# Reshaping a minibinder against an AlpA family phage regulatory protein

The binder covers a helical face of its target, where positively charged side chains surround a tryptophan, and extends onto neighboring loops. The target is an AlpA family phage regulatory protein from Maritimibacter fusiformis, and the binder is an 86-residue minibinder.

Target sequence: MTVMNHPPAINIPPARRFVTDVEIGEIFGCHRTWVWRMLKRSDFPRPLKLSPGVTRWRAEDIEAWIAEKEKETAK

Starting binder: NNNFFANPENALELADILIDPKKRKEFKKLLKKQGISLKELKKMLREAKKKMKKKAKNGETEMDPDTADRVFDDIIEFAEKYLKNN

Structure prediction before any mutation:
């Protein structure tokens, strides 16, 4: 997969990389609030509550969701 | 209801409206027609923030209370940025 649909390539080593709602919004050219709306309206990946006040998504889950949507768009 | 953006679900839509110049312009016209000041809109958004933090404490949303703080403060900041003096 090219980096065109994934701004600054997610370059964290094989250990799990985590992203914020702001970072996800940037991928889609949207405000962070888009993420919270998608959680209510779709099968968007659920976040992990890593500790109090630290809510993140696995980059792999976001990438998988994007890939699935790309397959739907390709028909 | 007469406090549309005091509902947190509606407040979450506001950033998409404000980012888009065409939708932002139409929204400004609506506020003027309705007689809603920026101060009144911010009051609604602060109420929405309070409601979302309560839902978060009760486990009724994926958003934890600290995230609700930050998200809704960002919405309020957006409103200030795009509606102030315009």
């Amino acid at each position: 997969m090219t980096v065109m649909n994934h701004p600054p390539a997610i370059n964290i080593p094989p250990a799990r990389r985590f992203v914020t709602d702001v970072e996800i919004g940037e991928i889609f050219g949207c405000h962070r609030t888009w993420v919270w709306r998608m959680l209510k309206r779709s099968d968007f990946p659920r976040p992990l509550k890593l500790s109090p006040g630290v809510t993140r998504w696995r980059a792999e889950d976001i990438e998988a969701w994007i890939a699935e949507k790309e397959k739907e768009t390709a028909k | 209801n007469n406090n549309f953006f005091a509902n947190p679900e509606n407040a979450l839509e506001l950033a998409d409206i404000l980012i888009d110049p065409k939708k932002r312009k139409e929204f400004k016209k609506l506020l003027k027609k309705q007689g809603i000041s920026l101060k009144e809109l911010k009051k609604m958004l602060r109420e929405a923030k309070k409601k979302m933090k309560k839902k978060a404490k009760n486990g009724e949303t994926e958003m934890d209370p600290d995230t609700a703080d930050r998200v809704f403060d960002d919405i309020i900041e957006f409103a200030e940025k795009y509606l102030k003096n315009n």

All structures and binding outcomes here come from prediction, not experiment. Each mutant is compared with the parent, the best design so far. Replacements are always in the binder.

## The binder's loop and flanking helices

Problem: What does Glu62→Arg do in the loop?

Solution: It is strongly disfavored by the calculation. Glu62 lies against target Trp36, Leu39 and Pro47, whereas the mutant cannot be placed reliably. Nearby target Arg46 and Lys49 may repel an arginine.

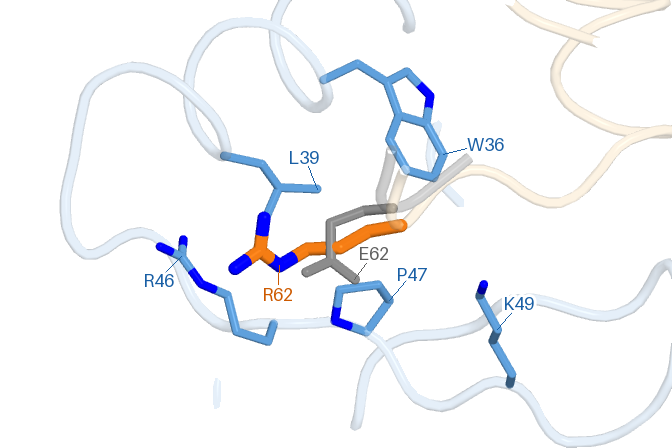
Glu62→Arg near target Trp36, Leu39 and Lys49, with the old side chain gray, the new one orange and target residues blue. The close-ups each come from a single predicted structure, whose polar contacts are dashed; the text goes by what most predictions agree on, which may be fewer bonds.

Problem: How does Glu9→Lys/Met63→Pro/Asp64→Ser, spanning helix 1 and the loop, fare?

Solution: It is much less likely to bind, by the model, and its position is uncertain. In the parent, Glu9 pairs with target Lys40, Met63 touches Trp36, and Asp64 hydrogen-bonds to the Gly53 backbone. Charge reversal, a stiffened loop or a lost hydrogen bond could each contribute.

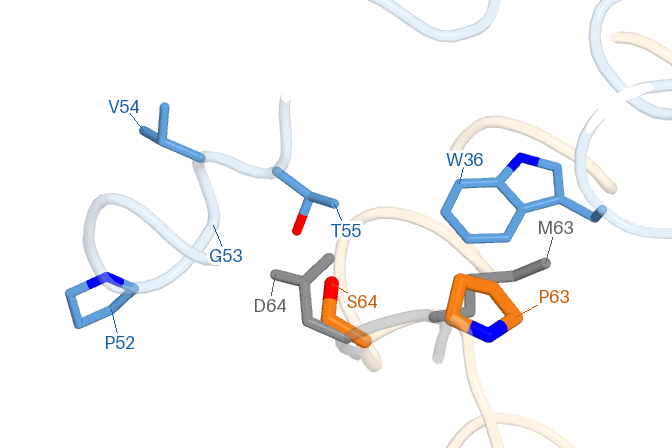
Met63→Pro/Asp64→Ser near target Trp36 and Gly53, overlaid on the parent's pose.

Problem: What follows from Glu13→Asp/Asp66→Ile/Asp74→Thr, in helices 1 and 4?

Solution: The combination is predicted to weaken binding. Glu13 forms salt bridges with target Arg37 and Arg41, Asp74 pairs with Arg32, and Asp66 grazes Gly53. With no dependable model of the mutant complex, no single replacement can be blamed.

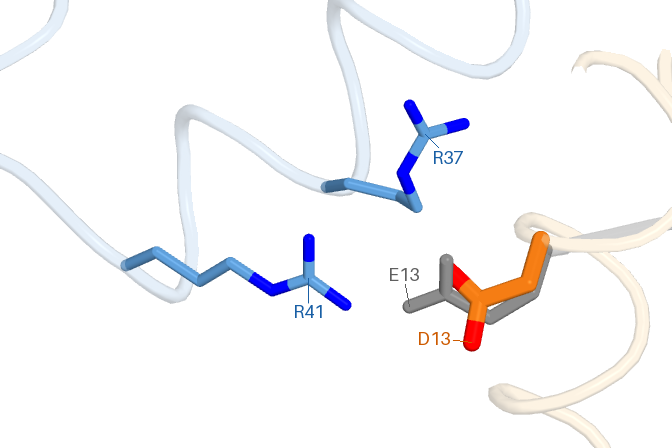
Glu13→Asp near target Arg37 and Arg41, overlaid on the parent's pose.

## Helix 4 along target His31 to Trp36

Problem: What about Asp74→Glu alone?

Solution: This is predicted to strengthen binding, and the mutant becomes the parent. Glutamate keeps the salt bridge with target Arg32, and its extra length apparently lets it touch and hydrogen-bond to His31. Elsewhere, binder Asp16 gains contact with His31 and Asp64 bonds to Thr55, while Val71 leaves Trp36.

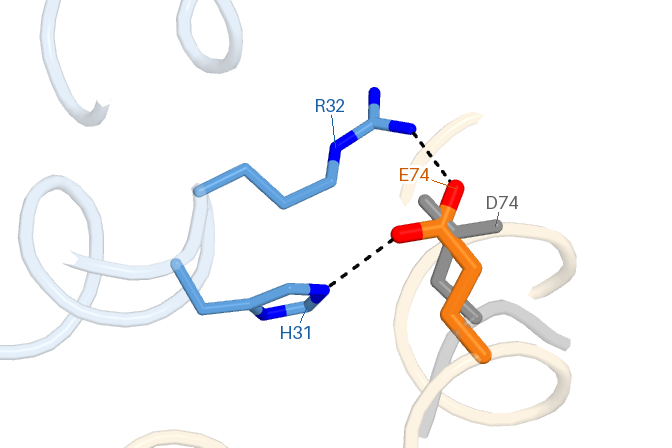
Asp74→Glu beside target His31 and Arg32.

Problem: How does helix 4 respond to Val71→Glu/Glu74→Asp/Phe78→Asn?

Solution: The calculation heavily disfavors the mutant and finds no trustworthy placement. The parent's Val71 touches target Arg32, Phe78 touches His31, and Glu74 engages both. Shortening Glu74 undoes the previous gain, and making its hydrophobic neighbors polar may add to the cost.

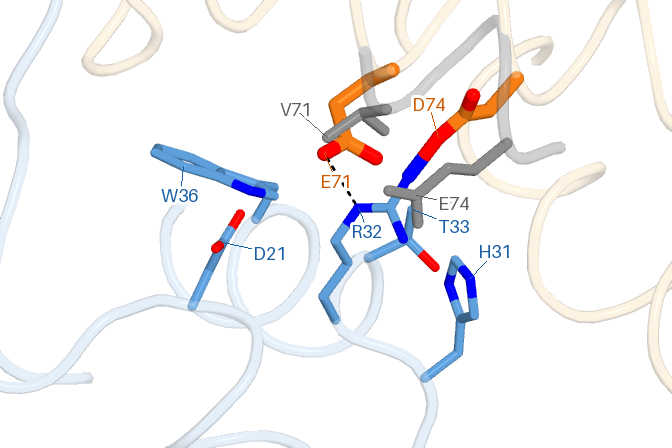
Val71→Glu/Glu74→Asp near target His31, Arg32 and Trp36.

Problem: What is the effect of Ile75→Met in the same helix?

Solution: It is predicted to be harmful. Isoleucine rests on target Thr33, which methionine only brushes, and binder Glu74 loses its packing against His31. A compact, branched side chain seems to fit better than a flexible one.

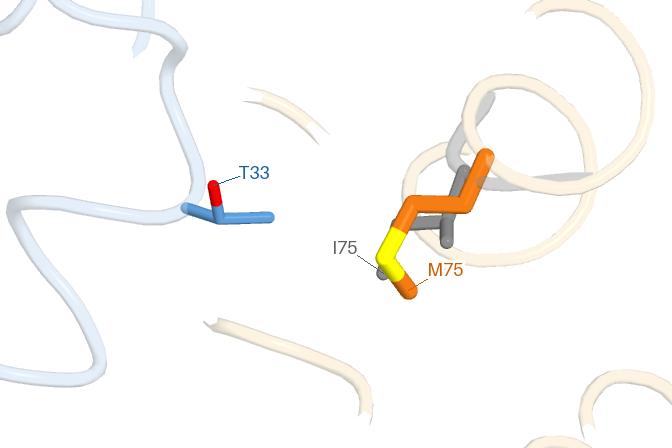
Ile75→Met beside target Thr33.

Problem: How does Thr67→Ser, early in helix 4, compare?

Solution: It is predicted to weaken binding greatly. Threonine sits against target Trp36, but serine hardly reaches it, and closer contact between binder Asp66 and Gly53 does not compensate. The missing methyl group probably helps cover the tryptophan ring.

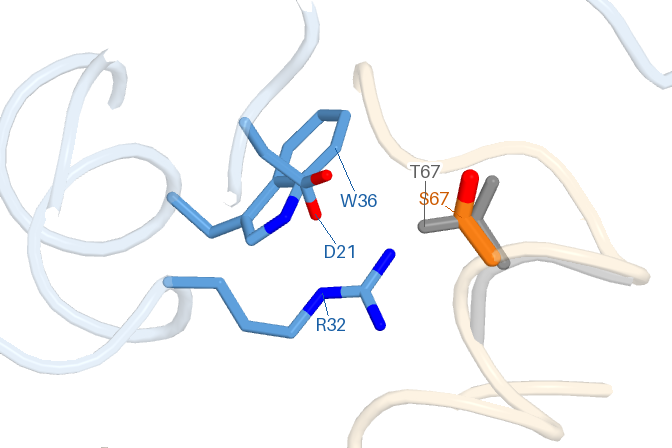
Thr67→Ser near target Trp36 and Arg32.

## Helices 1 and 4 across the target's helix and loops

Problem: What does Leu12→Ile do in helix 1?

Solution: The mutant is less likely to bind, by the model. Leucine touches target Thr33 and Arg37, with backbone hydrogen bonds to both. Isoleucine contacts Trp36 and Arg37 without those bonds. Binder Ala15 reaches Thr33, but Asp16 loses Cys30 and His31, suggesting that branching near the backbone shifts the helix.

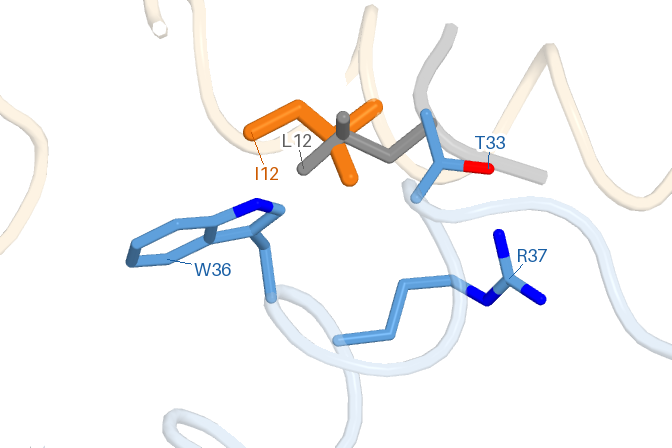
Leu12→Ile among target Thr33, Trp36 and Arg37.

Problem: And Asp66→Leu, early in helix 4?

Solution: This is favored by the calculation and is carried forward. Where aspartate only skims target Gly53, leucine settles against both Pro52 and Gly53, an uncharged patch that plausibly suits a hydrophobic partner. Binder Asp64 and Arg70 also gain hydrogen bonds to the Gly53 backbone.

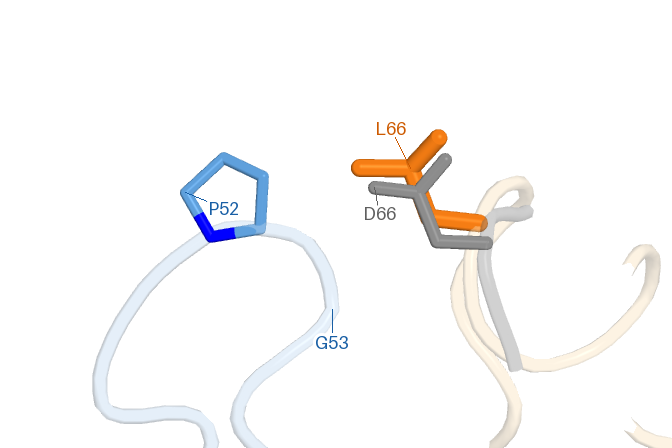
Asp66→Leu beside target Pro52 and Gly53.

Problem: What happens with Ala15→His in helix 1?

Solution: It is predicted to be very harmful. Both side chains touch target His31, but the mutant loses Leu12's backbone bond to Thr33, along with Asp16's contact with Cys30 and bond to the His31 backbone. The larger ring may push the helix out of place.

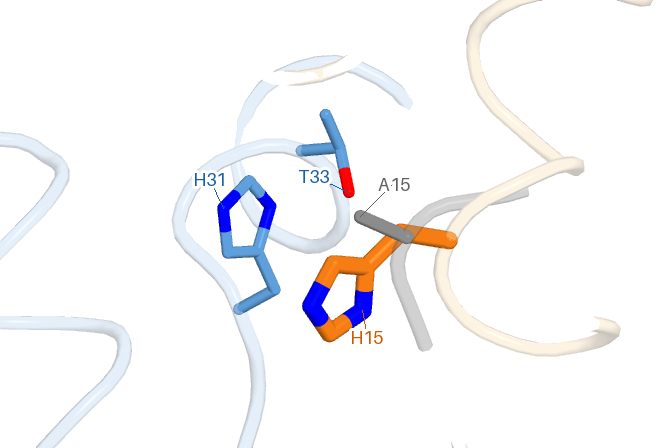
Ala15→His near target His31 and Thr33.

Problem: How does Val71→Ile in helix 4 fare?

Solution: It is predicted to be harmless but no improvement, so the parent stays. Isoleucine keeps valine's contact with target Arg32 and adds Trp36. There appears to be room for the extra carbon, though little benefit.

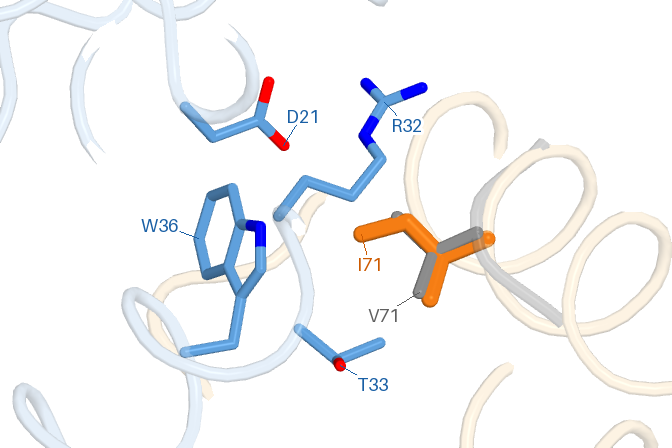
Val71→Ile near target Arg32 and Trp36.

Problem: What comes of Glu13→Asp/Thr67→Ile/Val71→Arg, across both helices?

Solution: The mutant is far less likely to bind, by the model, and its arrangement is unresolved. The parent's Glu13 pairs with target Arg37 and Arg41, Thr67 touches Trp36, and Val71 touches Arg32. Arg71 could repel Arg32, but its effect is not isolated.

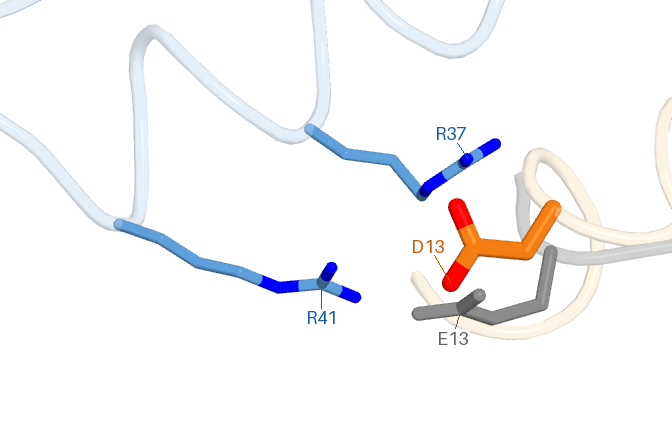
Glu13→Asp beside target Arg37 and Arg41, superimposed on the parent's pose.

## Helix 1 and its neighbors along target Cys30 to Arg41

Problem: What does Leu12→Ile do now that the parent carries Leu66?

Solution: The calculation disfavors it, this time strongly. Isoleucine touches target Thr33 and Trp36, giving up Arg37 and leucine's backbone bonds. Binder Asp16 again loses Cys30 and His31, while Thr61 gains a bond to Lys49 and Asp64 touches Gly53. The repeated losses suggest that leucine's shape positions this helix.

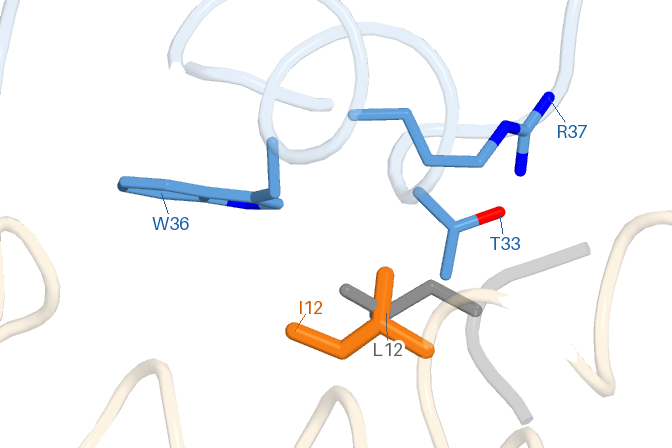
Leu12→Ile near target Thr33, Trp36 and Arg37.

Problem: How does Glu13→Ile/Ala15→Gly/Phe78→Leu, in helices 1 and 4, compare?

Solution: It is predicted to be helpful and becomes the parent. Ile13 gives up the salt bridges to target Arg37 and Arg41, Gly15 only skirts His31 and Thr33, and Leu78 preserves contact with His31. Binder Glu62 gains Trp36 but loses Pro47, and Asp64 gains Pro52. Leu12 loses its bond to Arg37, and Asp16 its packing on His31. These contacts do not explain the gain, and no replacement can be credited alone.

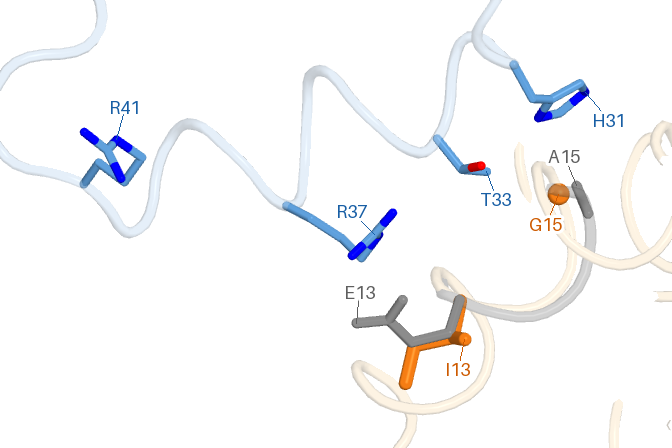
Glu13→Ile/Ala15→Gly near target His31, Thr33, Arg37 and Arg41.

Problem: What is the result of Leu12→Ser in helix 1?

Solution: It is predicted to weaken binding. Serine keeps the contact and backbone bond with target Thr33 and trades packing against Arg37 for hydrogen bonds. Binder Ile13 and Ile19 gain contacts, but Asp16 leaves Cys30, Asp64 leaves Pro52, and Leu78 leaves His31. Polar bonds apparently cannot replace leucine's bulk.

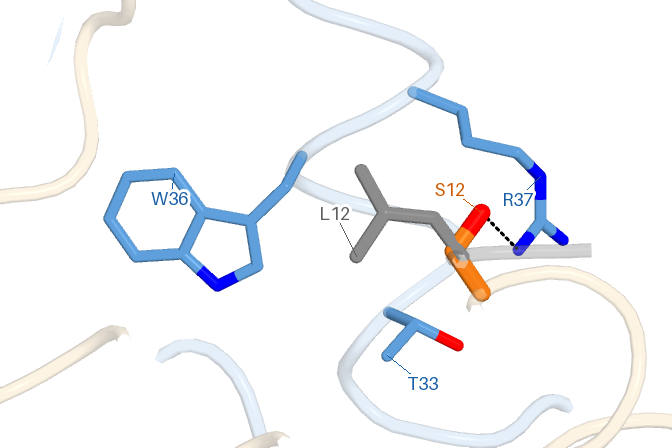
Leu12→Ser beside target Thr33 and Arg37.

Problem: What about Asp16→Leu, one turn along?

Solution: It is sharply disfavored by the calculation, with no reliable bound structure. Aspartate touches target Cys30, hydrogen-bonds to the His31 backbone and forms a salt bridge with Arg37. Leucine's side chain can make neither polar interaction, which probably explains the loss.

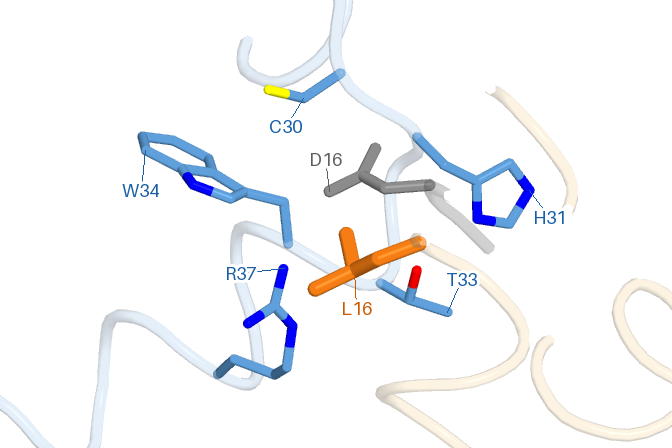
Asp16→Leu near target Cys30, His31 and Arg37, overlaid on the parent's pose.

## The whole interface

The best design carries Glu13→Ile/Ala15→Gly/Asp66→Leu/Asp74→Glu/Phe78→Leu. It is much more likely to bind than the starting design, by the model, and its interface is confidently predicted.

Final binder: NNNFFANPENALILGDILIDPKKRKEFKKLLKKQGISLKELKKMLREAKKKMKKKAKNGETEMDPLTADRVFDEIIELAEKYLKNN

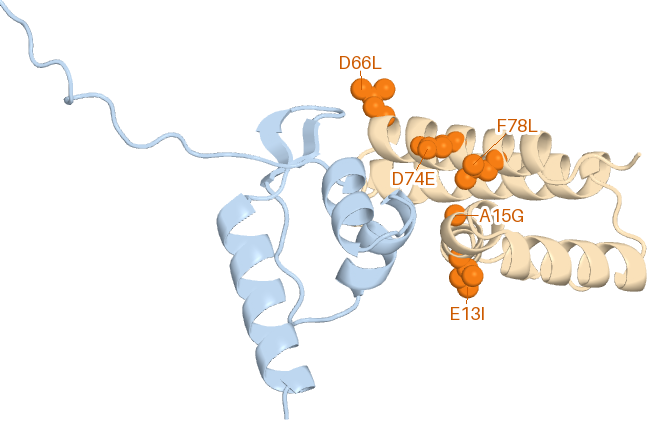
The final complex, with the target pale blue, the binder pale orange and side chains that differ from the start as orange spheres.

The predictions favor acidic binder residues facing the target's positive charges: Asp16 at Arg37, Glu62 at Lys49, and Glu74 at Arg32, where it also reaches His31. Glu9 pairs with Lys40, though it is never replaced alone. Glu13's salt bridges appear dispensable, at least alongside Gly15 and Leu78.

They also favor closely fitted nonpolar contacts: binder Leu12 against target Thr33 and Arg37, Ile75 against Thr33, Thr67's methyl group near Trp36, and Leu66 against Pro52 and Gly53. Binder position 15 seems best kept small, while 71 accepts valine or isoleucine. The calculations argue against arginine at 62, leucine at 16, histidine at 15, serine at 67, methionine at 75, and isoleucine or serine at 12.